The starting design was an antibody Fv modelled against an HPF/RaiA family ribosome-associated protein from Neiella.

Target sequence: MLIVLQSAGAPLTPSLEDYIRRRINFSLARFSNEVRKIKVRVSDTAGAGGSYVKRCLIKVSLKNNADVTIEDVQDKAVLAVDRAAHRAKKTLLRRLTQRRRKNRFQGSRFSHSAA

Starting design: VH: EVQLVESGGGLIQPGGSLRLSCAASGLDFDDSIMSWVRQAPGKGLEWVSVIFSNGITSYADSVKGRFTISRDNSKNTLYLQMNSLRAEDTAVYYCARRESSKFSWGQGTLVTVSS VL: DIQMTQSPSSLSASVGDRVTITCQASQDIDDFLNWYQQKPGKAPKLLIYDATKLETGVPSRFSGSGSGTDFTFTISSLQPEDIATYYCQQFVDIPYTFGQGTRLEIK

Modelled complex:
């Protein structure tokens, strides 16, 4: 599963980069047959009230479906990654479960009147 | 279908205050990233503020300290409290909701700041 | 903040003409760019998302291309109903900034 990492502002530390790859794999590897590429961008921004926030943007490019883009902000980078990855998993489950139901063929389970 | 309906615009004198509301329906408001975007007469679009589902906010420099974005998830409503209004704040104010790569927009509410 | 520069600021064209509008980002925004159409008195309408993808219900004469910093929006055969102002918007980072807009008129 191809994972592309980017940062805005300070470069990603090796430990954060490794954490992101592990977290993305933990959350999303189950969808690897449906996923073409995952882009993860981590950035800094100033929040209201003088707090600094970390922003995680995840774009999951799908082979046979519209891309999924998730954005989350937190006071720490690892938490932003965790929450964004969790949201991406939820969205992919919904998207792909809907696709599986749509692709399912009705068998003879609902046969016409046996009467 | 996502529907966003802004209200609360009107004519106000410089230095005055006004509170805008945006009623949202057809979406998971609790999990939505919500923004205000404004457009001065005859001018382009300007992002004003964003509020994330966890309550973290960010503002354009032109409005920091004067405007406060907030949300009431029990009422599916986004707010913009505008204080110390200036003539340059005259604009149509749009409510916008981000889903993946797409933004849904309301029809806007006009705020006019004039003596 | 990421600045978005649109060109031209206005243009006039005839029905049937090919129309091209460009948008340049002050830094690499990958493909996190949307194109909108706005008619007088109306909210912006999404036409193209993720730089190249056509929104549902949008006519195929509209298209987008580019990635990184240079983006192009094209109307392959201008129609009378395409009179509007067009905007690009980046959404790779907050604030989600817009280009200045391009006002399109029919000759």
């Amino acid at each position: 599963m191809l994972i592309v990492l980017q940062s805005a502002g300070a470069p990603l530390t090796p430990s954060l980069e490794d954490y992101i790859r592990r977290r993305i794999n933990f959350s999303l590897a189950r969808f690897s047959n449906e996923v073409r590429k995952i882009k993860v961008r981590v950035s800094d921004t100033a929040g209201a009230g003088g707090s600094y926030v970390k922003r995680c943007l995840i774009k999951v490019s799908l082979k046979n479906n519209a891309d999924v883009t998730i954005e989350d902000v937190q006071d720490k980078a690892v938490l932003a990654v965790d929450r964004a990855a969790h949201r991406a998993k939820k969205t992919l489950l919904r998207r792909l479960t809907q696709r599986r139901r749509k692709n399912r063929f009705q068998g003879s389970r609902f046969s016409h009147s046996a009467a | 279908e996502v529907q966003l309906v802004e209200s609360g615009g009107g004519l106000i004198q410089p230095g005055g205050s006004l509170r805008l509301s945006c009623a949202a329906s057809g979406l998971d408001f609790d999990d939505s990233i919500m923004s205000w975007v404004r457009q001065a007469p005859g001018k382009g679009l300007e992002w004003v503020s964003v509020i994330f589902s966890n309550g973290i906010t960010s503002y354009a420099d032109s409005v920091k300290g004067r405007f406060t974005i907030s949300r009431d998830n029990s009422k599916n409503t986004l707010y913009l409290q505008m204080n110390s209004l200036r003539a340059e704040d005259t604009a149509v104010y749009y409510c916008a909701r981000r889903e993946s790569s797409k933004f849904s927009w309301g029809q806007g509410t006009l705020v006019t700041v004039s003596s | 903040d990421i600045q978005m520069t649109q060109s031209p600021s206005s243009l006039s064209a005839s029905v049937g003409d090919r129309v091209t509008i460009t948008c340049q980002a002050s830094q690499d925004i990958d493909d996190f760019l949307n194109w909108y159409q706005q008619k007088p008195g109306k909210a912006p309408k999404l036409l193209i998302y993720d730089a190249t993808k056509l929104e549902t219900g949008v006519p195929s004469r509209f298209s987008g291309s580019g990635s990184g910093t240079d983006f192009t929006f094209t109307i392959s055969s201008l129609q009378p109903e395409d009179i509007a102002t067009y905007y690009c918007q980046q959404f790779v980072d907050i604030p989600y900034t817009f280009g200045q807009g391009t006002r399109l008129e029919i000759k």

Residues are numbered sequentially along each chain, without an antibody numbering scheme. All structures and outcomes were computed, and no statement about binding was checked by experiment.

The Fv lay mainly across the target's strands. Its heavy chain covered target Thr69, Glu71 and Val73 and reached Arg87 on a helix, while acidic light-chain residues faced target Lys39, Arg41, Arg55 and Lys59. Each mutant was compared with the template, the best design up to that point.

## Light Ile94Thr

Light Ile94, in CDR-L3, packed against target Thr45. With threonine there, predicted affinity was essentially unchanged, and the template was kept. The new residue hydrogen-bonded to target Thr45 and Arg55, but light Val92 lost its backbone bond to Arg55, so gains and losses may have cancelled.

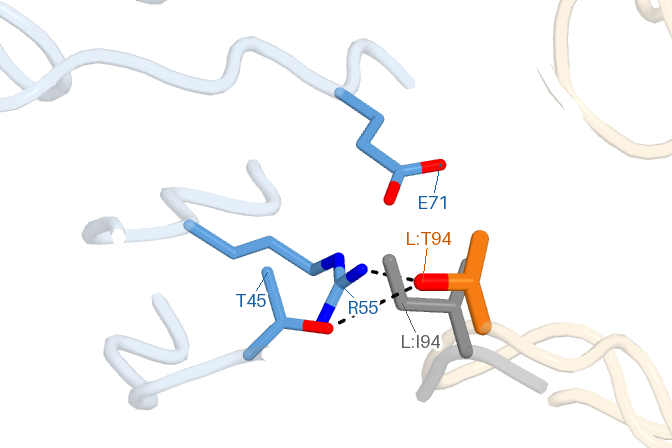
Light Ile94Thr near target Thr45, Arg55 and Glu71, with the old side chain gray, the new one orange and target residues blue. Dashes in these pictures mark polar contacts in a single prediction; the text goes by what most predictions agree on, which may be fewer bonds.

## Light Asp93Thr

The neighbouring light Asp93 formed salt bridges with target Arg41 and Arg55 and a hydrogen bond with Ser43. The threonine mutant was expected to be a far weaker binder and was dropped. It could not be placed reliably on the target, leaving no contacts to interpret. This basic patch probably needed a negatively charged partner.

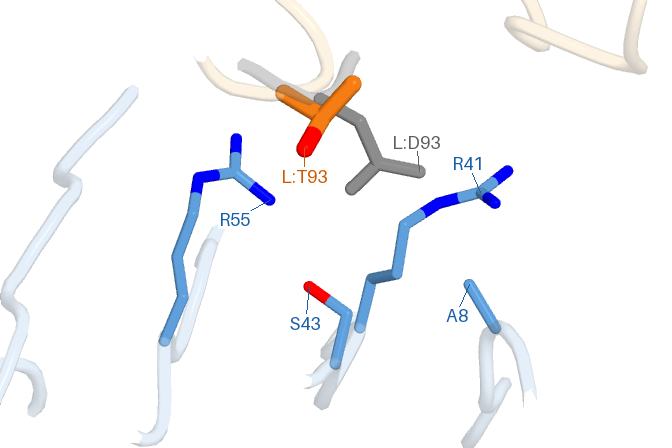
Light Asp93Thr with target Arg41, Ser43 and Arg55.

## Heavy Arg98Leu

Heavy Arg98, in CDR-H3, packed against target Glu71 and formed a salt bridge with it, while lying close to target Arg55. Leucine raised predicted affinity greatly, and this mutant became the template. Leu98 only grazed Glu71, and light Ile94 now packed against Arg55. Removing a positive charge beside that arginine apparently outweighed the lost salt bridge.

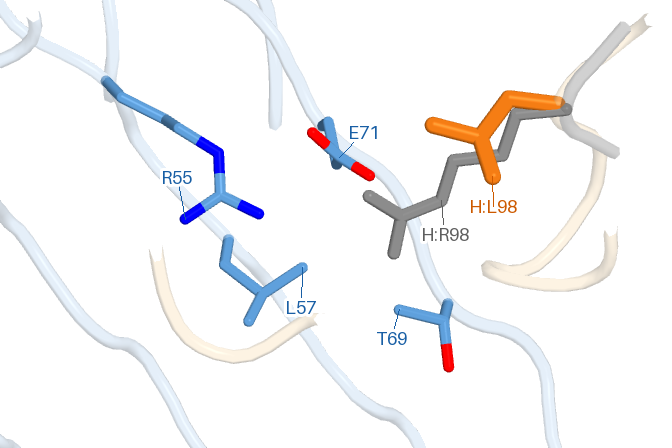
Heavy Arg98Leu with target Arg55, Leu57, Thr69 and Glu71.

## Heavy Ser58Val

In CDR-H2, heavy Ser58 hydrogen-bonded to the backbone of target Ala46. The valine mutant was expected to be a stronger binder and replaced the template. Val58 packed against target Thr45, suggesting that a small nonpolar contact served better here than a hydrogen bond that water could also supply.

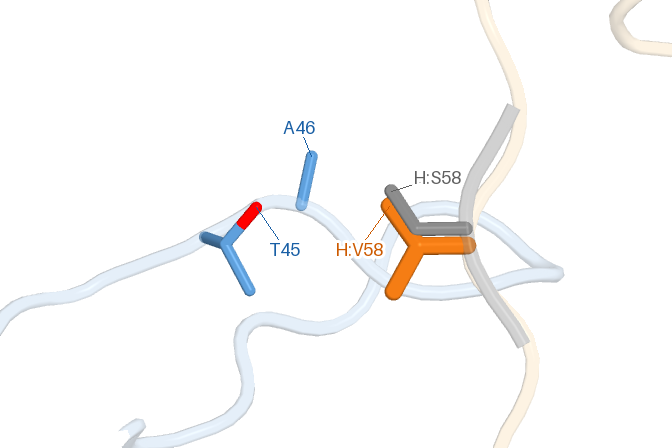
Heavy Ser58Val beside target Thr45 and Ala46.

## Heavy Ser101Leu

Heavy Ser101, in CDR-H3, rested against target Thr69. Predicted affinity fell with leucine, so serine stayed. Leu101 touched target Leu57, Thr69 and Glu71, but heavy Phe52, light Phe32 and light Tyr96 each lost some packing. The extra bulk may have pushed the surrounding interface out of place.

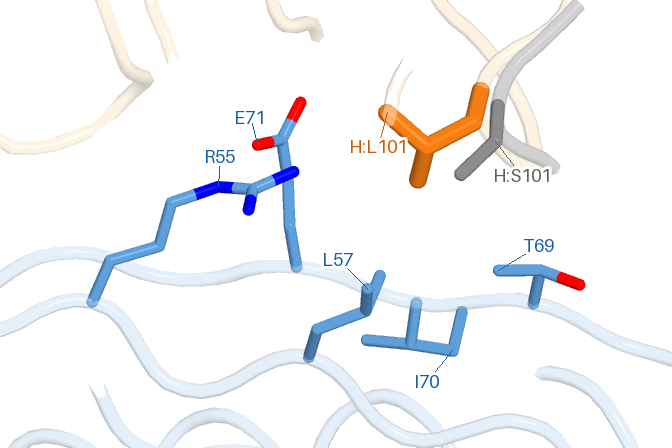
Heavy Ser101Leu with target Leu57, Thr69 and Glu71.

## Heavy Ser100Asp

Heavy Ser100 hydrogen-bonded to the backbone of target Thr69. Aspartate gave a higher predicted affinity and was carried into the template. Asp100 kept the backbone bond and formed a salt bridge with Arg95 on a target helix, which heavy Glu99 now also engaged. The gain probably came from adding a complementary charge without giving up the existing contact.

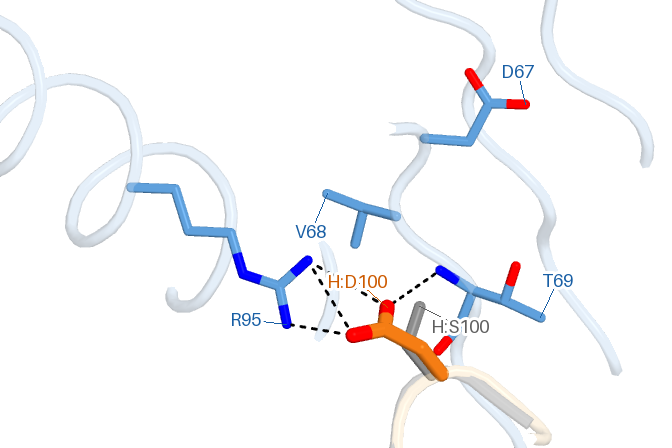
Heavy Ser100Asp near target Thr69 and Arg95.

## Heavy Ser101Thr

In the updated template, heavy Ser101 touched target Thr69 and hydrogen-bonded to Glu71. The threonine mutant, expected to be a weaker binder, was set aside. Thr101 packed against both residues without the hydrogen bond, and heavy Glu99 lost its salt bridge to target Arg95. Even an added methyl group seemed enough to disturb the loop.

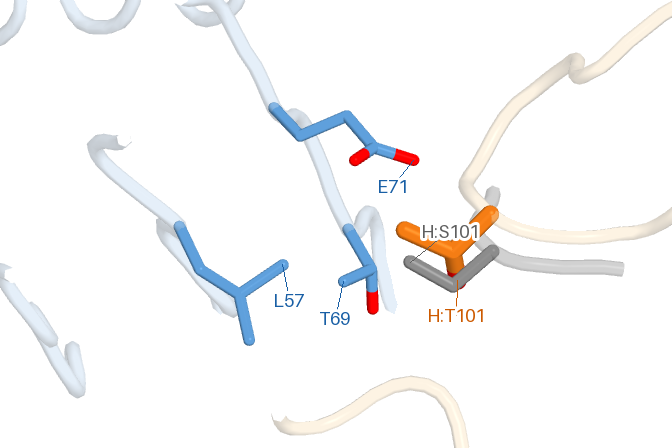
Heavy Ser101Thr with target Leu57, Thr69 and Glu71.

## Heavy Phe52Arg

The ring of heavy Phe52, in CDR-H2, lay against target Glu71, Asp72 and Val73. Predicted affinity was much lower with arginine, and the template stood. Arg52 formed a salt bridge with Glu71 and still touched Val73, but came close to target Arg55, while heavy Ile56 and Val58 lost packing. Charge repulsion and loss of the flat ring probably both contributed.

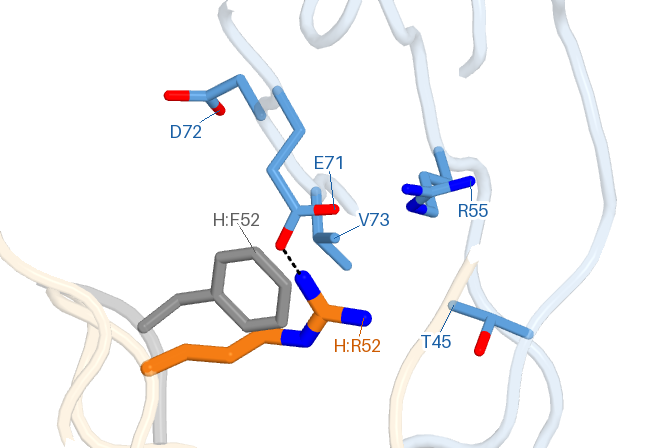
Heavy Phe52Arg with target Arg55, Glu71, Asp72 and Val73.

## Light Asp30Tyr

Light Asp30, in CDR-L1, hydrogen-bonded to target Gln6 and formed a salt bridge with Lys39. Tyrosine produced what was expected to be a weaker binder, which was not retained. Its ring packed against Gln6, apparently a poor exchange for the polar bond and the charge pairing.

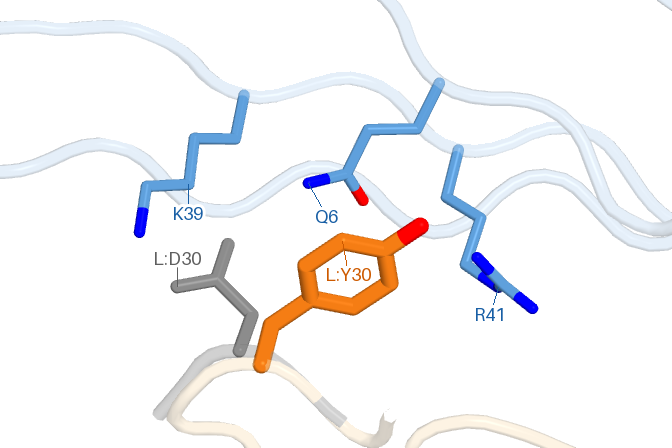
Light Asp30Tyr near target Gln6, Lys39 and Arg41.

## Heavy Ser101Asn

Asparagine replaced heavy Ser101, which contacted target Thr69 and Glu71. Predicted affinity was lower, leaving the template as it was. Asn101 touched Thr69 but made no bond to Glu71, and the salt bridge from heavy Glu99 to target Arg95 disappeared. Polarity did not seem to make up for greater size.

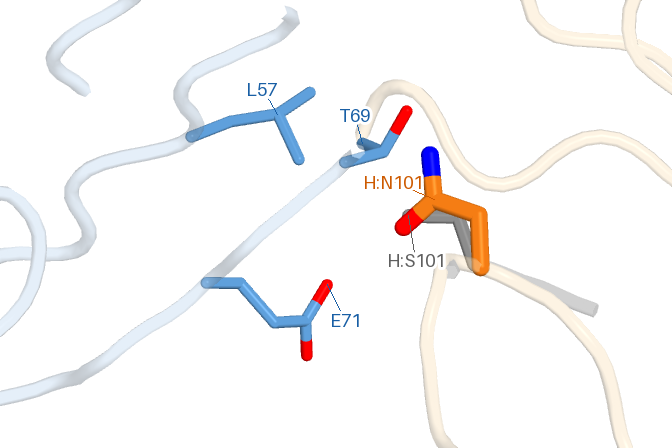
Heavy Ser101Asn with target Leu57, Thr69 and Glu71.

## Light Asp93Glu

By this stage, light Asp93 was salt-bridged to target Arg41 alone. The glutamate mutant was expected to bind about as well, and aspartate was kept. Glu93 merely brushed target Ala8 and Arg55. Set beside the threonine result, this suggested that negative charge near the basic patch mattered more than a particular salt bridge.

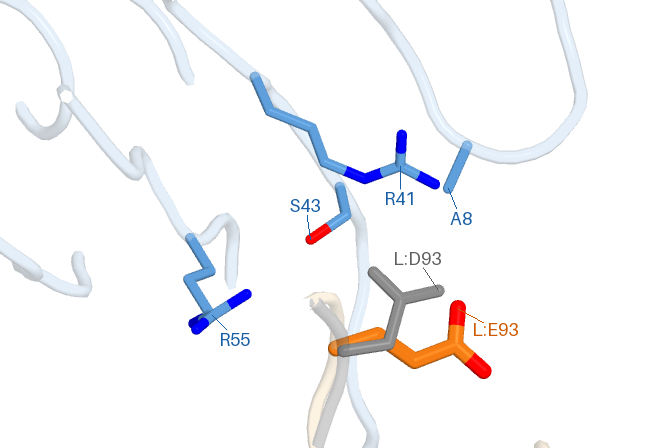
Light Asp93Glu with target Ala8, Arg41 and Arg55.

## Heavy Ser101Gly

Glycine removed the side chain with which heavy Ser101 met target Thr69 and Glu71. Predicted affinity hardly moved, and the template did not change. Gly101 made only faint contact with either residue. The serine's hydrogen bond thus looked dispensable, pointing to size as the likelier problem with the earlier replacements.

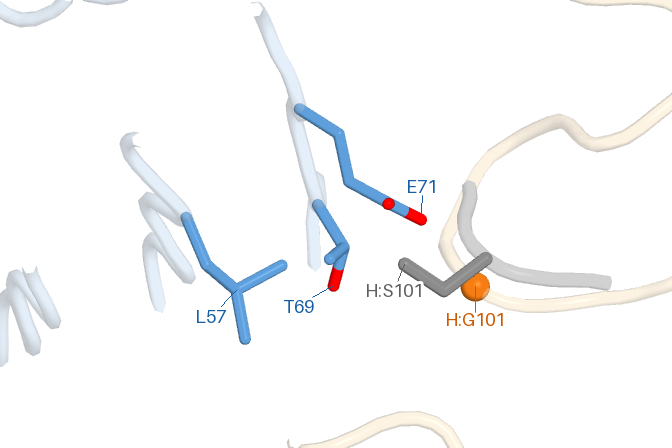
Heavy Ser101Gly with target Leu57, Thr69 and Glu71.

## Light Phe32Tyr

Light Phe32, in CDR-L1, packed against target Lys39, Leu57 and Lys59. Tyrosine left predicted affinity about level and was not adopted. It preserved that packing and hydrogen-bonded to target Gln6, but heavy Val58 and light Ile94 lost contact with target Thr45, perhaps offsetting the gain.

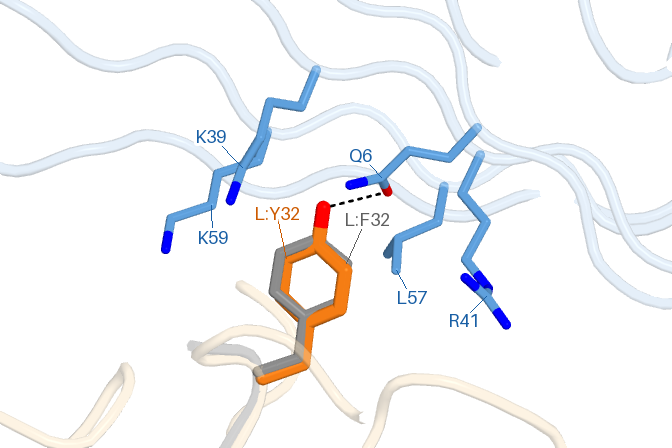
Light Phe32Tyr with target Gln6, Lys39, Leu57 and Lys59.

## Heavy Ser101Arg

Arginine took the place of heavy Ser101 beside target Thr69 and Glu71. This mutant was expected to be a weaker binder and was discarded. Arg101 touched Thr69 and bonded to the backbone of target Asp67, while light Asp50 lost its salt bridge to target Lys59. A larger side chain again appeared to be accommodated at the expense of other contacts.

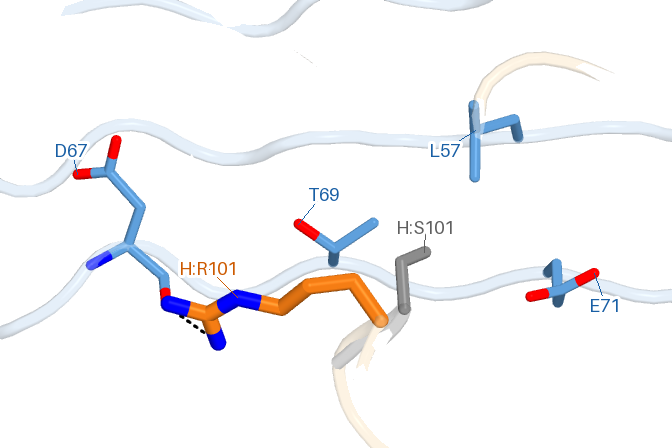
Heavy Ser101Arg with target Leu57, Asp67, Thr69 and Glu71.

## Light Phe32Trp

Tryptophan enlarged the ring of light Phe32, which covered target Lys39, Leu57 and Lys59. No clear change in predicted affinity followed, so phenylalanine remained. Trp32 extended the packing to target Gln6 and Arg41, but heavy Ser101 and light Tyr96 each lost an interaction with target Glu71. The site seemed to accept larger rings without rewarding them.

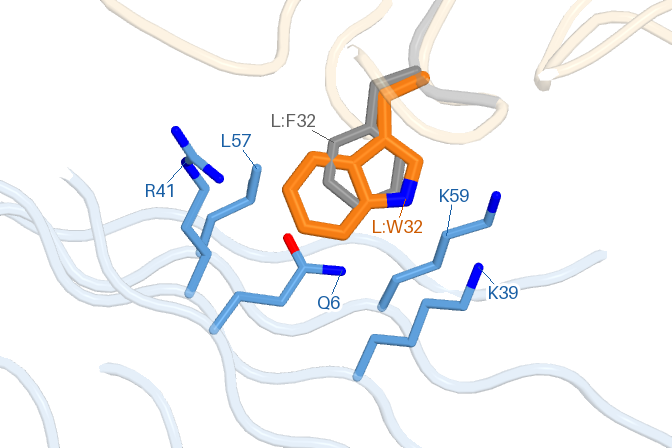
Light Phe32Trp with target Gln6, Lys39, Arg41, Leu57 and Lys59.

## The resulting design

The best design carried heavy Ser58Val/Arg98Leu/Ser100Asp and an unaltered light chain. Its interface was modelled with confidence, and its predicted affinity was far higher than that of the starting design.

Final design: VH: EVQLVESGGGLIQPGGSLRLSCAASGLDFDDSIMSWVRQAPGKGLEWVSVIFSNGITVYADSVKGRFTISRDNSKNTLYLQMNSLRAEDTAVYYCARLEDSKFSWGQGTLVTVSS VL: DIQMTQSPSSLSASVGDRVTITCQASQDIDDFLNWYQQKPGKAPKLLIYDATKLETGVPSRFSGSGSGTDFTFTISSLQPEDIATYYCQQFVDIPYTFGQGTRLEIK

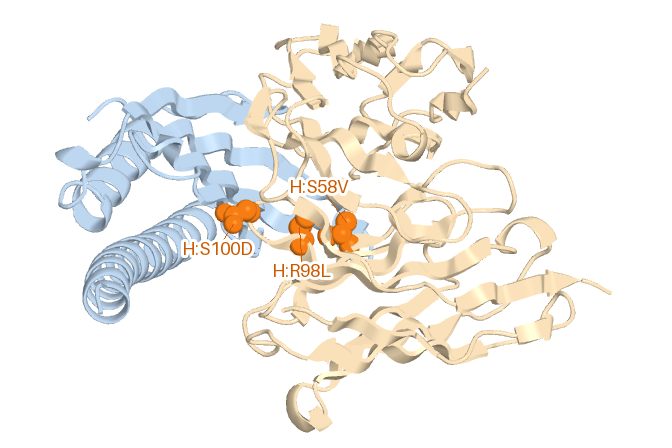
The final complex, with the target pale blue, the binder pale orange and the side chains that differ from the start as orange spheres.

## What the target wants

The predictions favored acidic side chains opposite the target's basic residues: light 93 near Arg41 and Arg55, light 30 near Lys39, and heavy 100 near Arg95. They favored uncharged packing from leucine at heavy 98, valine at heavy 58 against target Thr45, and phenylalanine at heavy 52 over target Glu71 to Val73. Light 32 accepted each aromatic ring tried, and light 94 took isoleucine or threonine.

They disfavored removing the charge at light 30 or 93, and anything larger than serine at heavy 101. Arginine at heavy 52 or 98 was also best avoided, probably because reaching target Glu71 brought its positive charge too close to target Arg55.